# Nanobody mutations against an Mth938-like domain

The surface this nanobody covered was a stretch of helix with neighbouring strands and loops, where hydrophobic and charged side chains lay side by side. It belongs to an Mth938-like domain-containing protein from unclassified Gammaproteobacteria. All structures and outcomes here were computed predictions, with nothing measured in a lab.

Target sequence: MELTLQSIKSALFIKNYEDHSLYIGDKIYSGNILITNVVEKWNYNDKDSLDISHFKGVVSYEPEIIIYGTGMNLNIPESNIIYDIQKQGIGFEFMITESACKTFNLLVSENRKVAAVLVL

Starting nanobody: QVQLQESGGGLVQAGGSLRLSCAASGGISSIDVMAWFRQAPGKAREFAAGIITAIGSTDYEDSVKGRFTISRDNAKNTMYLQMNSLKPEDTAVYYCAAGEIGFGTRLREEAFTKYWGKGTQVTVSS

This is the structural model for those sequences.
Amino acid sequence: MELTLQSIKSALFIKNYEDHSLYIGDKIYSGNILITNVVEKWNYNDKDSLDISHFKGVVSYEPEIIIYGTGMNLNIPESNIIYDIQKQGIGFEFMITESACKTFNLLVSENRKVAAVLVL
Amino acid sequence: QVQLQESGGGLVQAGGSLRLSCAASGGISSIDVMAWFRQAPGKAREFAAGIITAIGSTDYEDSVKGRFTISRDNAKNTMYLQMNSLKPEDTAVYYCAAGEIGFGTRLREEAFTKYWGKGTQVTVSS
């Protein structure tokens, strides 16, 4: 099998988000997810208050933009979180998780360095 | 039903500039992506520029990058294409395109476009 840019992108391609489950590659995830160049558990429990420390992993990746998926309902993060990320030159957008998944896939397809943090 | 109306096409000398507009009306809350496609005589329609409406992220076909700028005024539901340093090979019918975002959406591919304008002619003379 030849490794191509499309093959690398397909490893991060979100096939579906349904019933609090995220389908990436051949794997299914049911807990909150952090995506950079790898897919891993996000150490944020959505019963807790969101703060800047929860974004350390995606910020250290130095993406062009972070896409925050807030779950089934829109959840507006505190303005200090948005400011702290943006002052580091990183874009930050939040939306419901279904929209975040679709936006993430599109940005990756454009060869952008994008990270996501998703509440499932 | 979303409707798209282009304007701003015309005849221009090489090296000149034009600004195309695409006004969207109807069920515009369902528009997640917008793009300009162009079709030169005898050729397939091709992607020129696109934008993700919610975040303003843009993409360009290589031959227009640095010369064309896509933008959107969300308050007016209008997309623009500023075309600078025009060349005779830019001569084409320019179509405004719009669609919804799905898991497999690509800005560059017509397959994901749901709504099309009627097109506006751009002619660049030598």

Numbering is sequential along each chain, rather than by an antibody scheme. The starting design met the target through CDR2 and CDR3. Every mutation was made in the binder, and each step was compared with the running best.

## 1. I52→L, S57→A, I101→V and T105→V

This variant ranked far lower than the starting design. In CDR2, I52 had rested against target L106 and L107, while S57 hydrogen-bonded to target R112. In CDR3, I101 had lain on target K102 and L106, and T105 only grazed the helix.

Alanine removed a hydroxyl and valine shortened the side chain at 101, but no reliable pose emerged and no single mutation could be blamed. The starting design remained the running best.

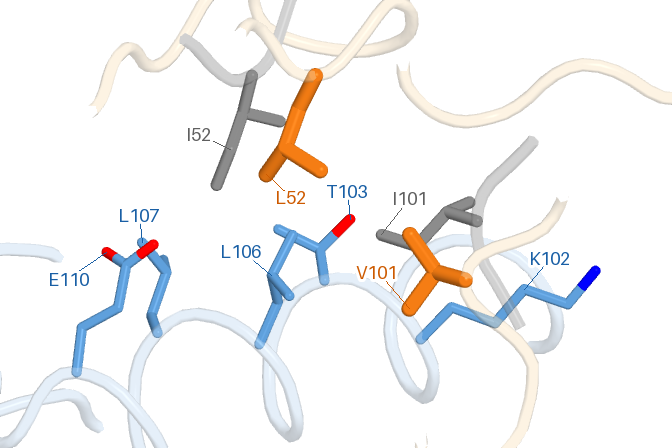
I101→V and I52→L near target K102, T103, L106, L107 and E110, with old side chains gray, new ones orange and target residues blue. Only one of the repeated predictions is pictured each time, with dashes for its possible hydrogen bonds; the discussion ignores those that don't recur across predictions.

## 2. S57→F and F103→Y

The pair was predicted to bind more tightly. At CDR2 position 57, phenylalanine traded serine's hydrogen bond to target R112 for packing against target L107, E110 and R112, whose carbon-rich portions can support a ring.

In CDR3, F103 had nestled among target I14, K15, N16, Y17, C101 and K102, with a backbone hydrogen bond to N105. Tyrosine kept nearly all of this and hydrogen-bonded to the backbone of target Y17, as its added hydroxyl allows. Either mutation could have supplied the gain, and both were carried forward.

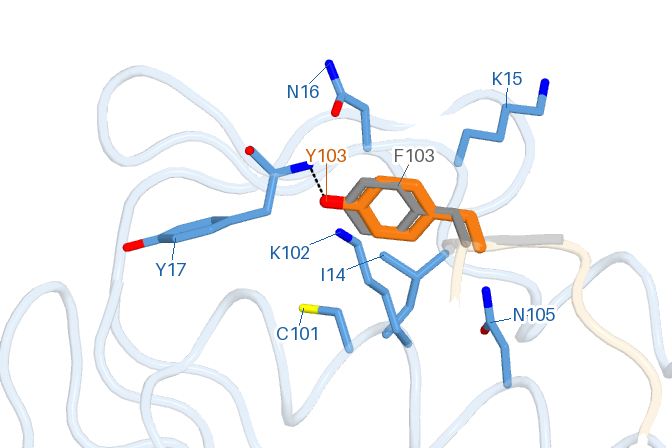
F103→Y among target I14, K15, N16, Y17, C101, K102 and N105.

## 3. I55→T, L107→S, E109→D and F112→I

These mutations were expected to reduce affinity sharply. Binder I55 in CDR2 had packed against target E93 and L107, and binder L107 in CDR3 now leaned on target E110. Smaller, polar replacements may have weakened both contacts. Binder E109 and F112, also in CDR3, had no consistent partner on the target. The variant could not be placed with confidence and was dropped.

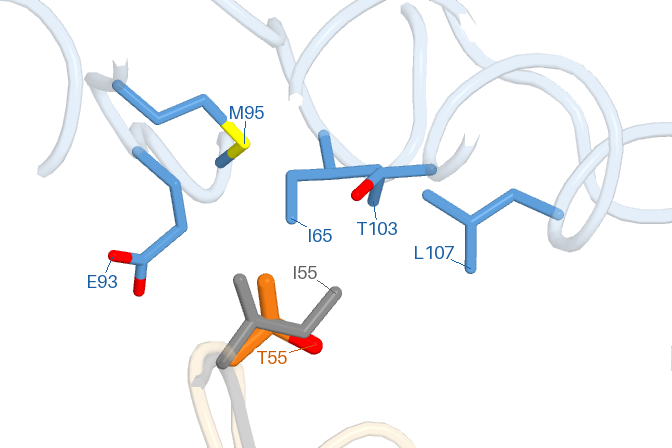
I55→T, overlaid on the earlier pose, near target I65, E93, M95, T103 and L107.

## 4. Y103→V, L107→H, E109→R and F112→R

Much weaker binding was predicted for this CDR3 set. Valine lacked both the ring and the hydroxyl with which Y103 had engaged the target, and histidine put a polar ring where leucine had met target E110. The two arginines made the loop considerably more positive at positions without steady target contacts. No dependable pose remained to separate these effects, and the step 2 design stayed ahead.

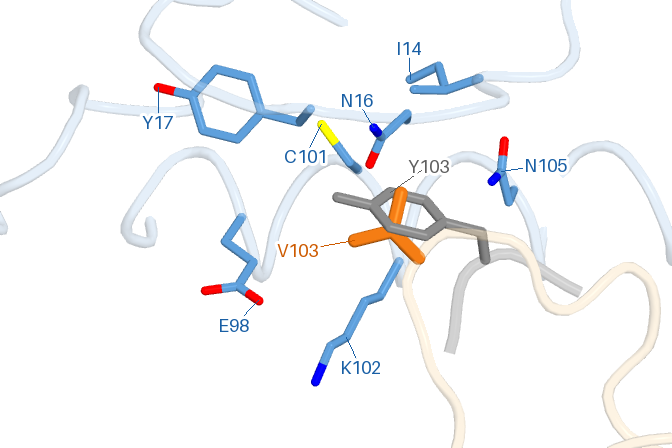
Y103→V with target I14, N16, Y17, E98, C101, K102 and N105.

## 5. F57→H, G102→L, R106→G and L107→M

The combination ranked far below the running best. Histidine made the contact at position 57 more polar, and methionine replaced the leucine beside target E110. Binder G102 had only brushed target K102, while binder R106 had packed on target S109.

Removing one glycine and adding another could have reshaped CDR3, though the pose was too uncertain to tell. None of these mutations was kept.

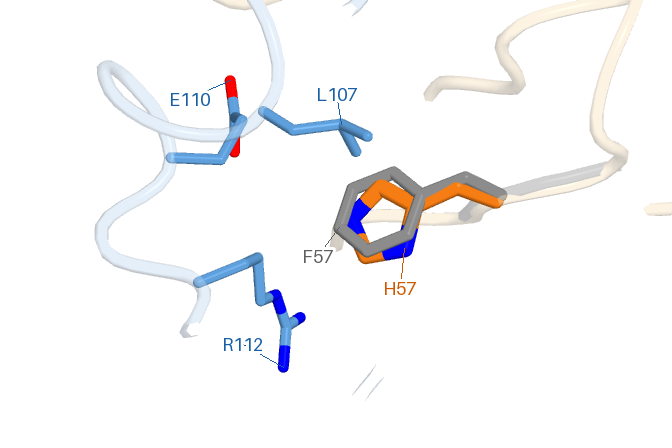
F57→H, superimposed on the earlier pose, beside target L107, E110 and R112.

## 6. Y103→A and G104→N

Affinity was expected to fall steeply with this pair. Alanine left only a methyl group where tyrosine had stretched between the target's helix and its I14–Y17 segment. Binder G104 had made only slight contact with target F13, but asparagine could have restricted a backbone turn that glycine permitted. The variant had no convincing pose and was discarded.

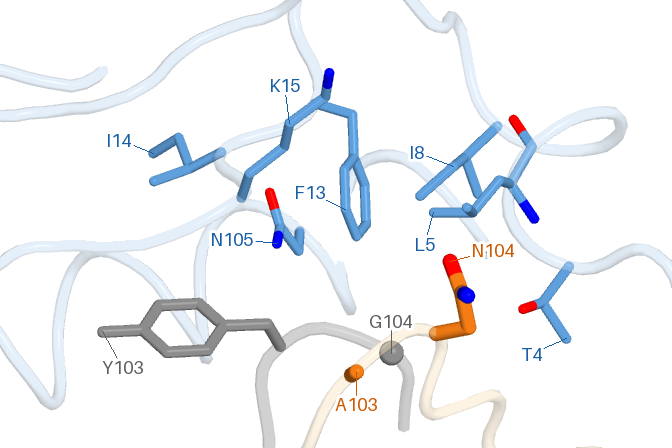
Y103→A and G104→N, laid onto the earlier pose, with target T4, L5, I8, F13, I14, K15 and N105.

## 7. Y103→V

On its own, this mutation was predicted to bind far worse. Valine is short and branches close to the backbone, so it probably could not fill the ring's space, and its side chain could not hydrogen-bond to target Y17. The complex lost any reliable pose, showing that this mutation would have been enough to account for step 4. Tyrosine stayed.

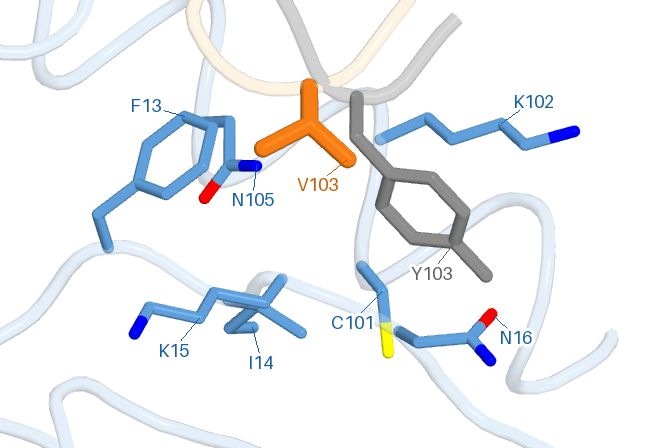
Y103→V, placed on the earlier pose, near target F13, I14, K15, N16, C101, K102 and N105.

## 8. Y103→L

Leucine ranked lower than tyrosine, though the drop was smaller than with valine. It kept the packing on target C101 and K102 and the backbone hydrogen bond to N105, but lost the contacts with I14, K15, N16 and Y17.

It thus held the helix side of the site without reaching across, suggesting that length and ring shape mattered beyond hydrophobicity alone. The running best was unchanged.

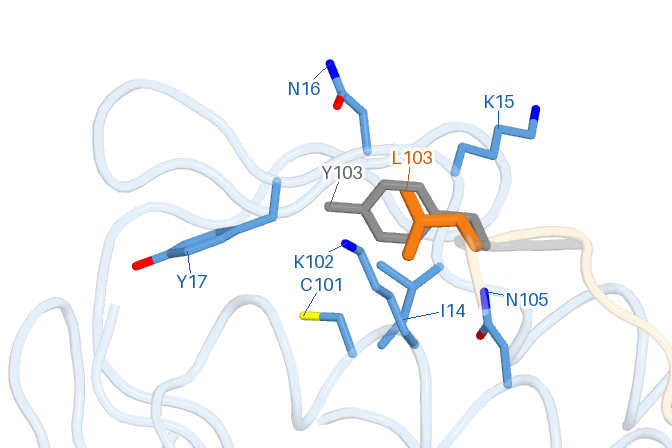
Y103→L with target I14, K15, N16, Y17, C101, K102 and N105.

## 9. I55→R and L107→Y

Together these were predicted to bind much more weakly. Arginine might in principle have paired with target E93, but I55 had also packed on target L107, a poor neighbour for a charge. Tyrosine added bulk where binder L107 had touched target E110. Without a trustworthy pose, neither explanation could be singled out, and both mutations were dropped.

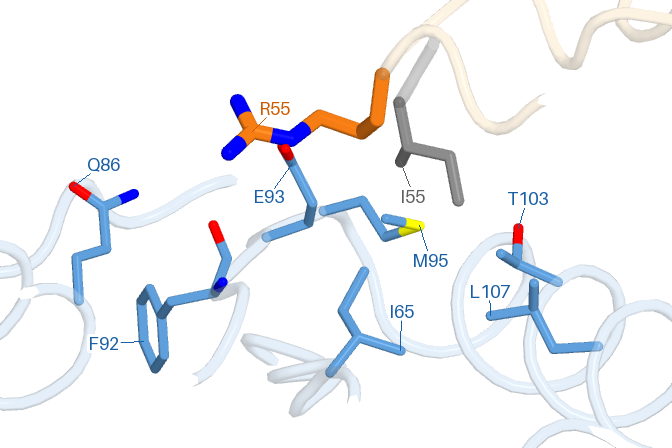
I55→R, overlaid on the earlier pose, among target I65, Q86, F92, E93, M95, T103 and L107.

## 10. F112→R

This single mutation was expected to reduce affinity greatly. Binder F112 had made no steady contact with the target, yet the arginine variant had no reliable pose, so lost contacts did not explain the result. One possibility is that the phenylalanine packed within the nanobody and held CDR3 in shape. F112 was retained.

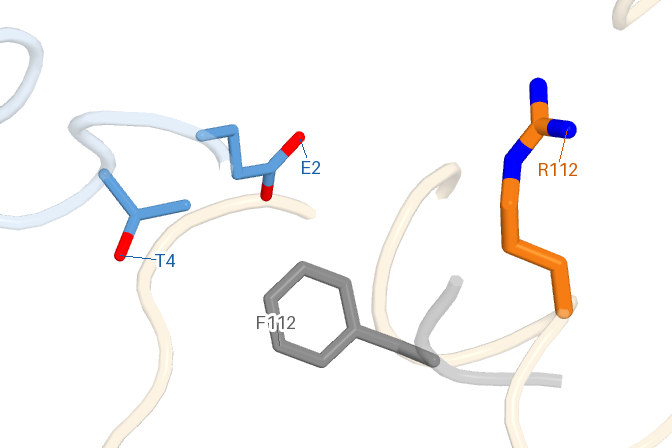
Binder F112→R, superimposed on the earlier pose, with target E2 and T4.

## 11. G102→R and R106→P

The double mutant ranked far lower. Arginine put a long, positive side chain where glycine had skimmed the likewise positive target K102. Proline removed the side chain that had rested on target S109 and constrained the backbone. Repulsion or a distorted CDR3 were both plausible, but the uncertain pose could confirm neither, and the step 2 design remained the running best.

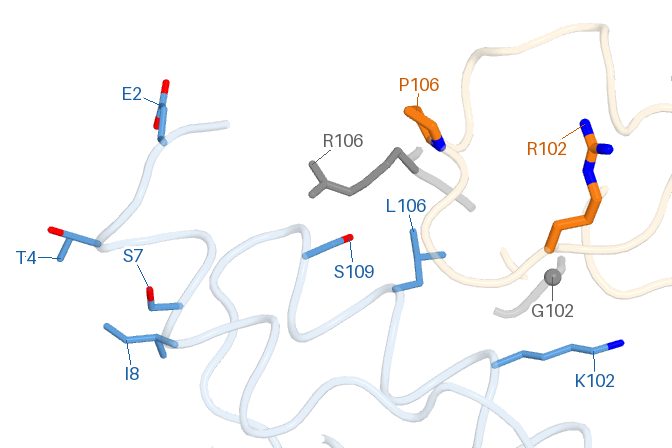
R106→P and G102→R with target E2, T4, S7, I8, K102, L106 and S109.

## 12. I55→R and Y103→M

A large loss of affinity was predicted here. Arginine again replaced the isoleucine on target E93 and L107, while methionine offered length at 103 without a flat ring or hydroxyl. No confident placement was found, and the pair was set aside. Both variants containing R55 had fared badly, but each carried another mutation that could have been responsible.

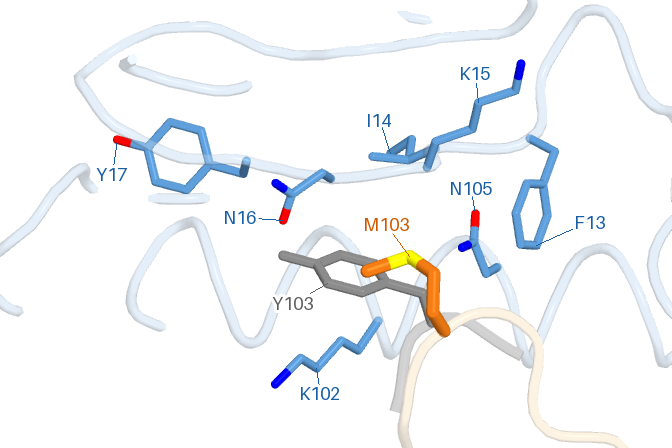
Y103→M, laid onto the earlier pose, near target F13, I14, K15, N16, Y17, K102 and N105.

## 13. F57→V

Valine was predicted to bind better than phenylalanine. It kept the contact with target L107 and gave up those with E110 and R112, so the contacts alone did not explain the gain. A compact hydrophobic group may have sufficed against the leucine, while the rigid ring may have fitted awkwardly beside the charged pair. This variant became the running best.

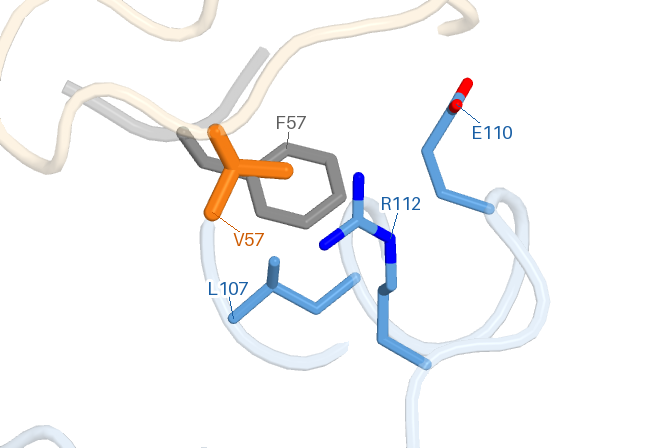
F57→V beside target L107, E110 and R112.

## 14. I52→L, I55→V, V57→M and D59→A

This CDR2 set was expected to enhance affinity. I52 had by then been touching only target L106, whereas leucine reached both L106 and L107. V55 kept target E93 and exchanged target L107 for I65. M57 lay against target L107, E110 and R112, covering the same residues as phenylalanine had with a more flexible chain.

D59 had sat close to target E110, pairing two negative charges, and alanine removed that conflict while making little contact itself. In CDR3, binder R108 gained a salt bridge to target E110, and binder L107 lost its packing there. Relieved repulsion may have helped, but no mutation was tested alone, and all four were carried forward.

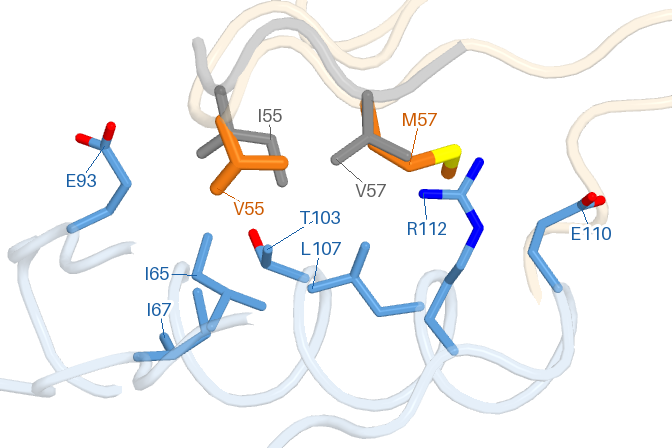
I55→V and V57→M with target I65, I67, E93, T103, L107, E110 and R112.

## 15. Y103→R and L107→Y

The resulting design was predicted to bind far more weakly. Arginine replaced the ring with a positive charge in a site bordered by target K15 and K102, which was probably unfavourable. Binder L107 had only glancing contact with target L106 and E110, though tyrosine there could have disturbed the loop. With no reliable pose, the causes stayed entangled, and neither mutation was kept.

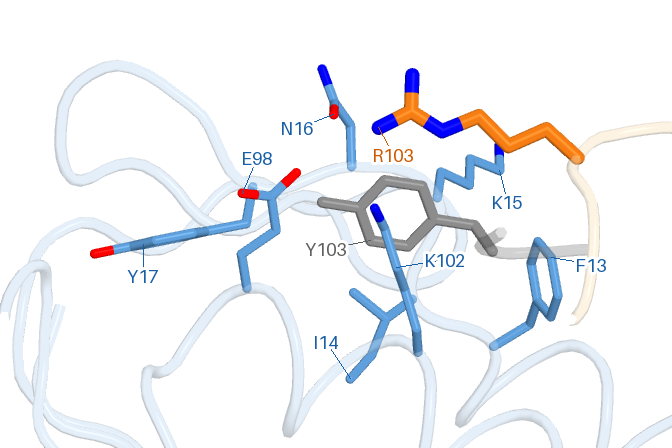
Y103→R, placed on the earlier pose, near target F13, I14, K15, N16, Y17, E98 and K102.

## What the predictions favor for this target

The best design overall came from step 14. It carried I52→L, I55→V, S57→M, D59→A and F103→Y, had a confidently predicted interface, and ranked far higher than the start.

Final nanobody: QVQLQESGGGLVQAGGSLRLSCAASGGISSIDVMAWFRQAPGKAREFAAGILTAVGMTAYEDSVKGRFTISRDNAKNTMYLQMNSLKPEDTAVYYCAAGEIGYGTRLREEAFTKYWGKGTQVTVSS

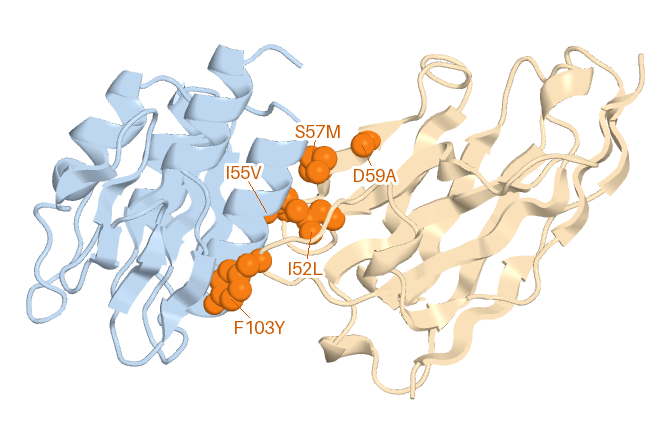
The whole final complex, with the target pale blue, the binder pale orange and side chains that differ from the start as orange spheres.

In CDR3, the predictions favored an aromatic residue at 103, spanning from target C101 and K102 to the I14–Y17 segment. Tyrosine added a hydrogen bond there, although its advantage over phenylalanine was never isolated. Alongside it, binder I101 packed on target K102 and T103, and binder R106 on target S109.

In CDR2, they favored aliphatic side chains at 52, 55 and 57, covering target L106, L107, I65 and E93, with the backbone of binder T58 hydrogen-bonded to target R112. Near target E110, the best arrangement had a small neutral residue at 59 and a salt bridge from binder R108.

The clearest things to avoid were valine or leucine at 103 and arginine in place of binder F112, each predicted to weaken binding on its own. Polar or charged residues at 55 and replacements of binder G102, G104, R106 or L107 appeared only in combinations that ranked far lower, so the predictions argued against them less firmly.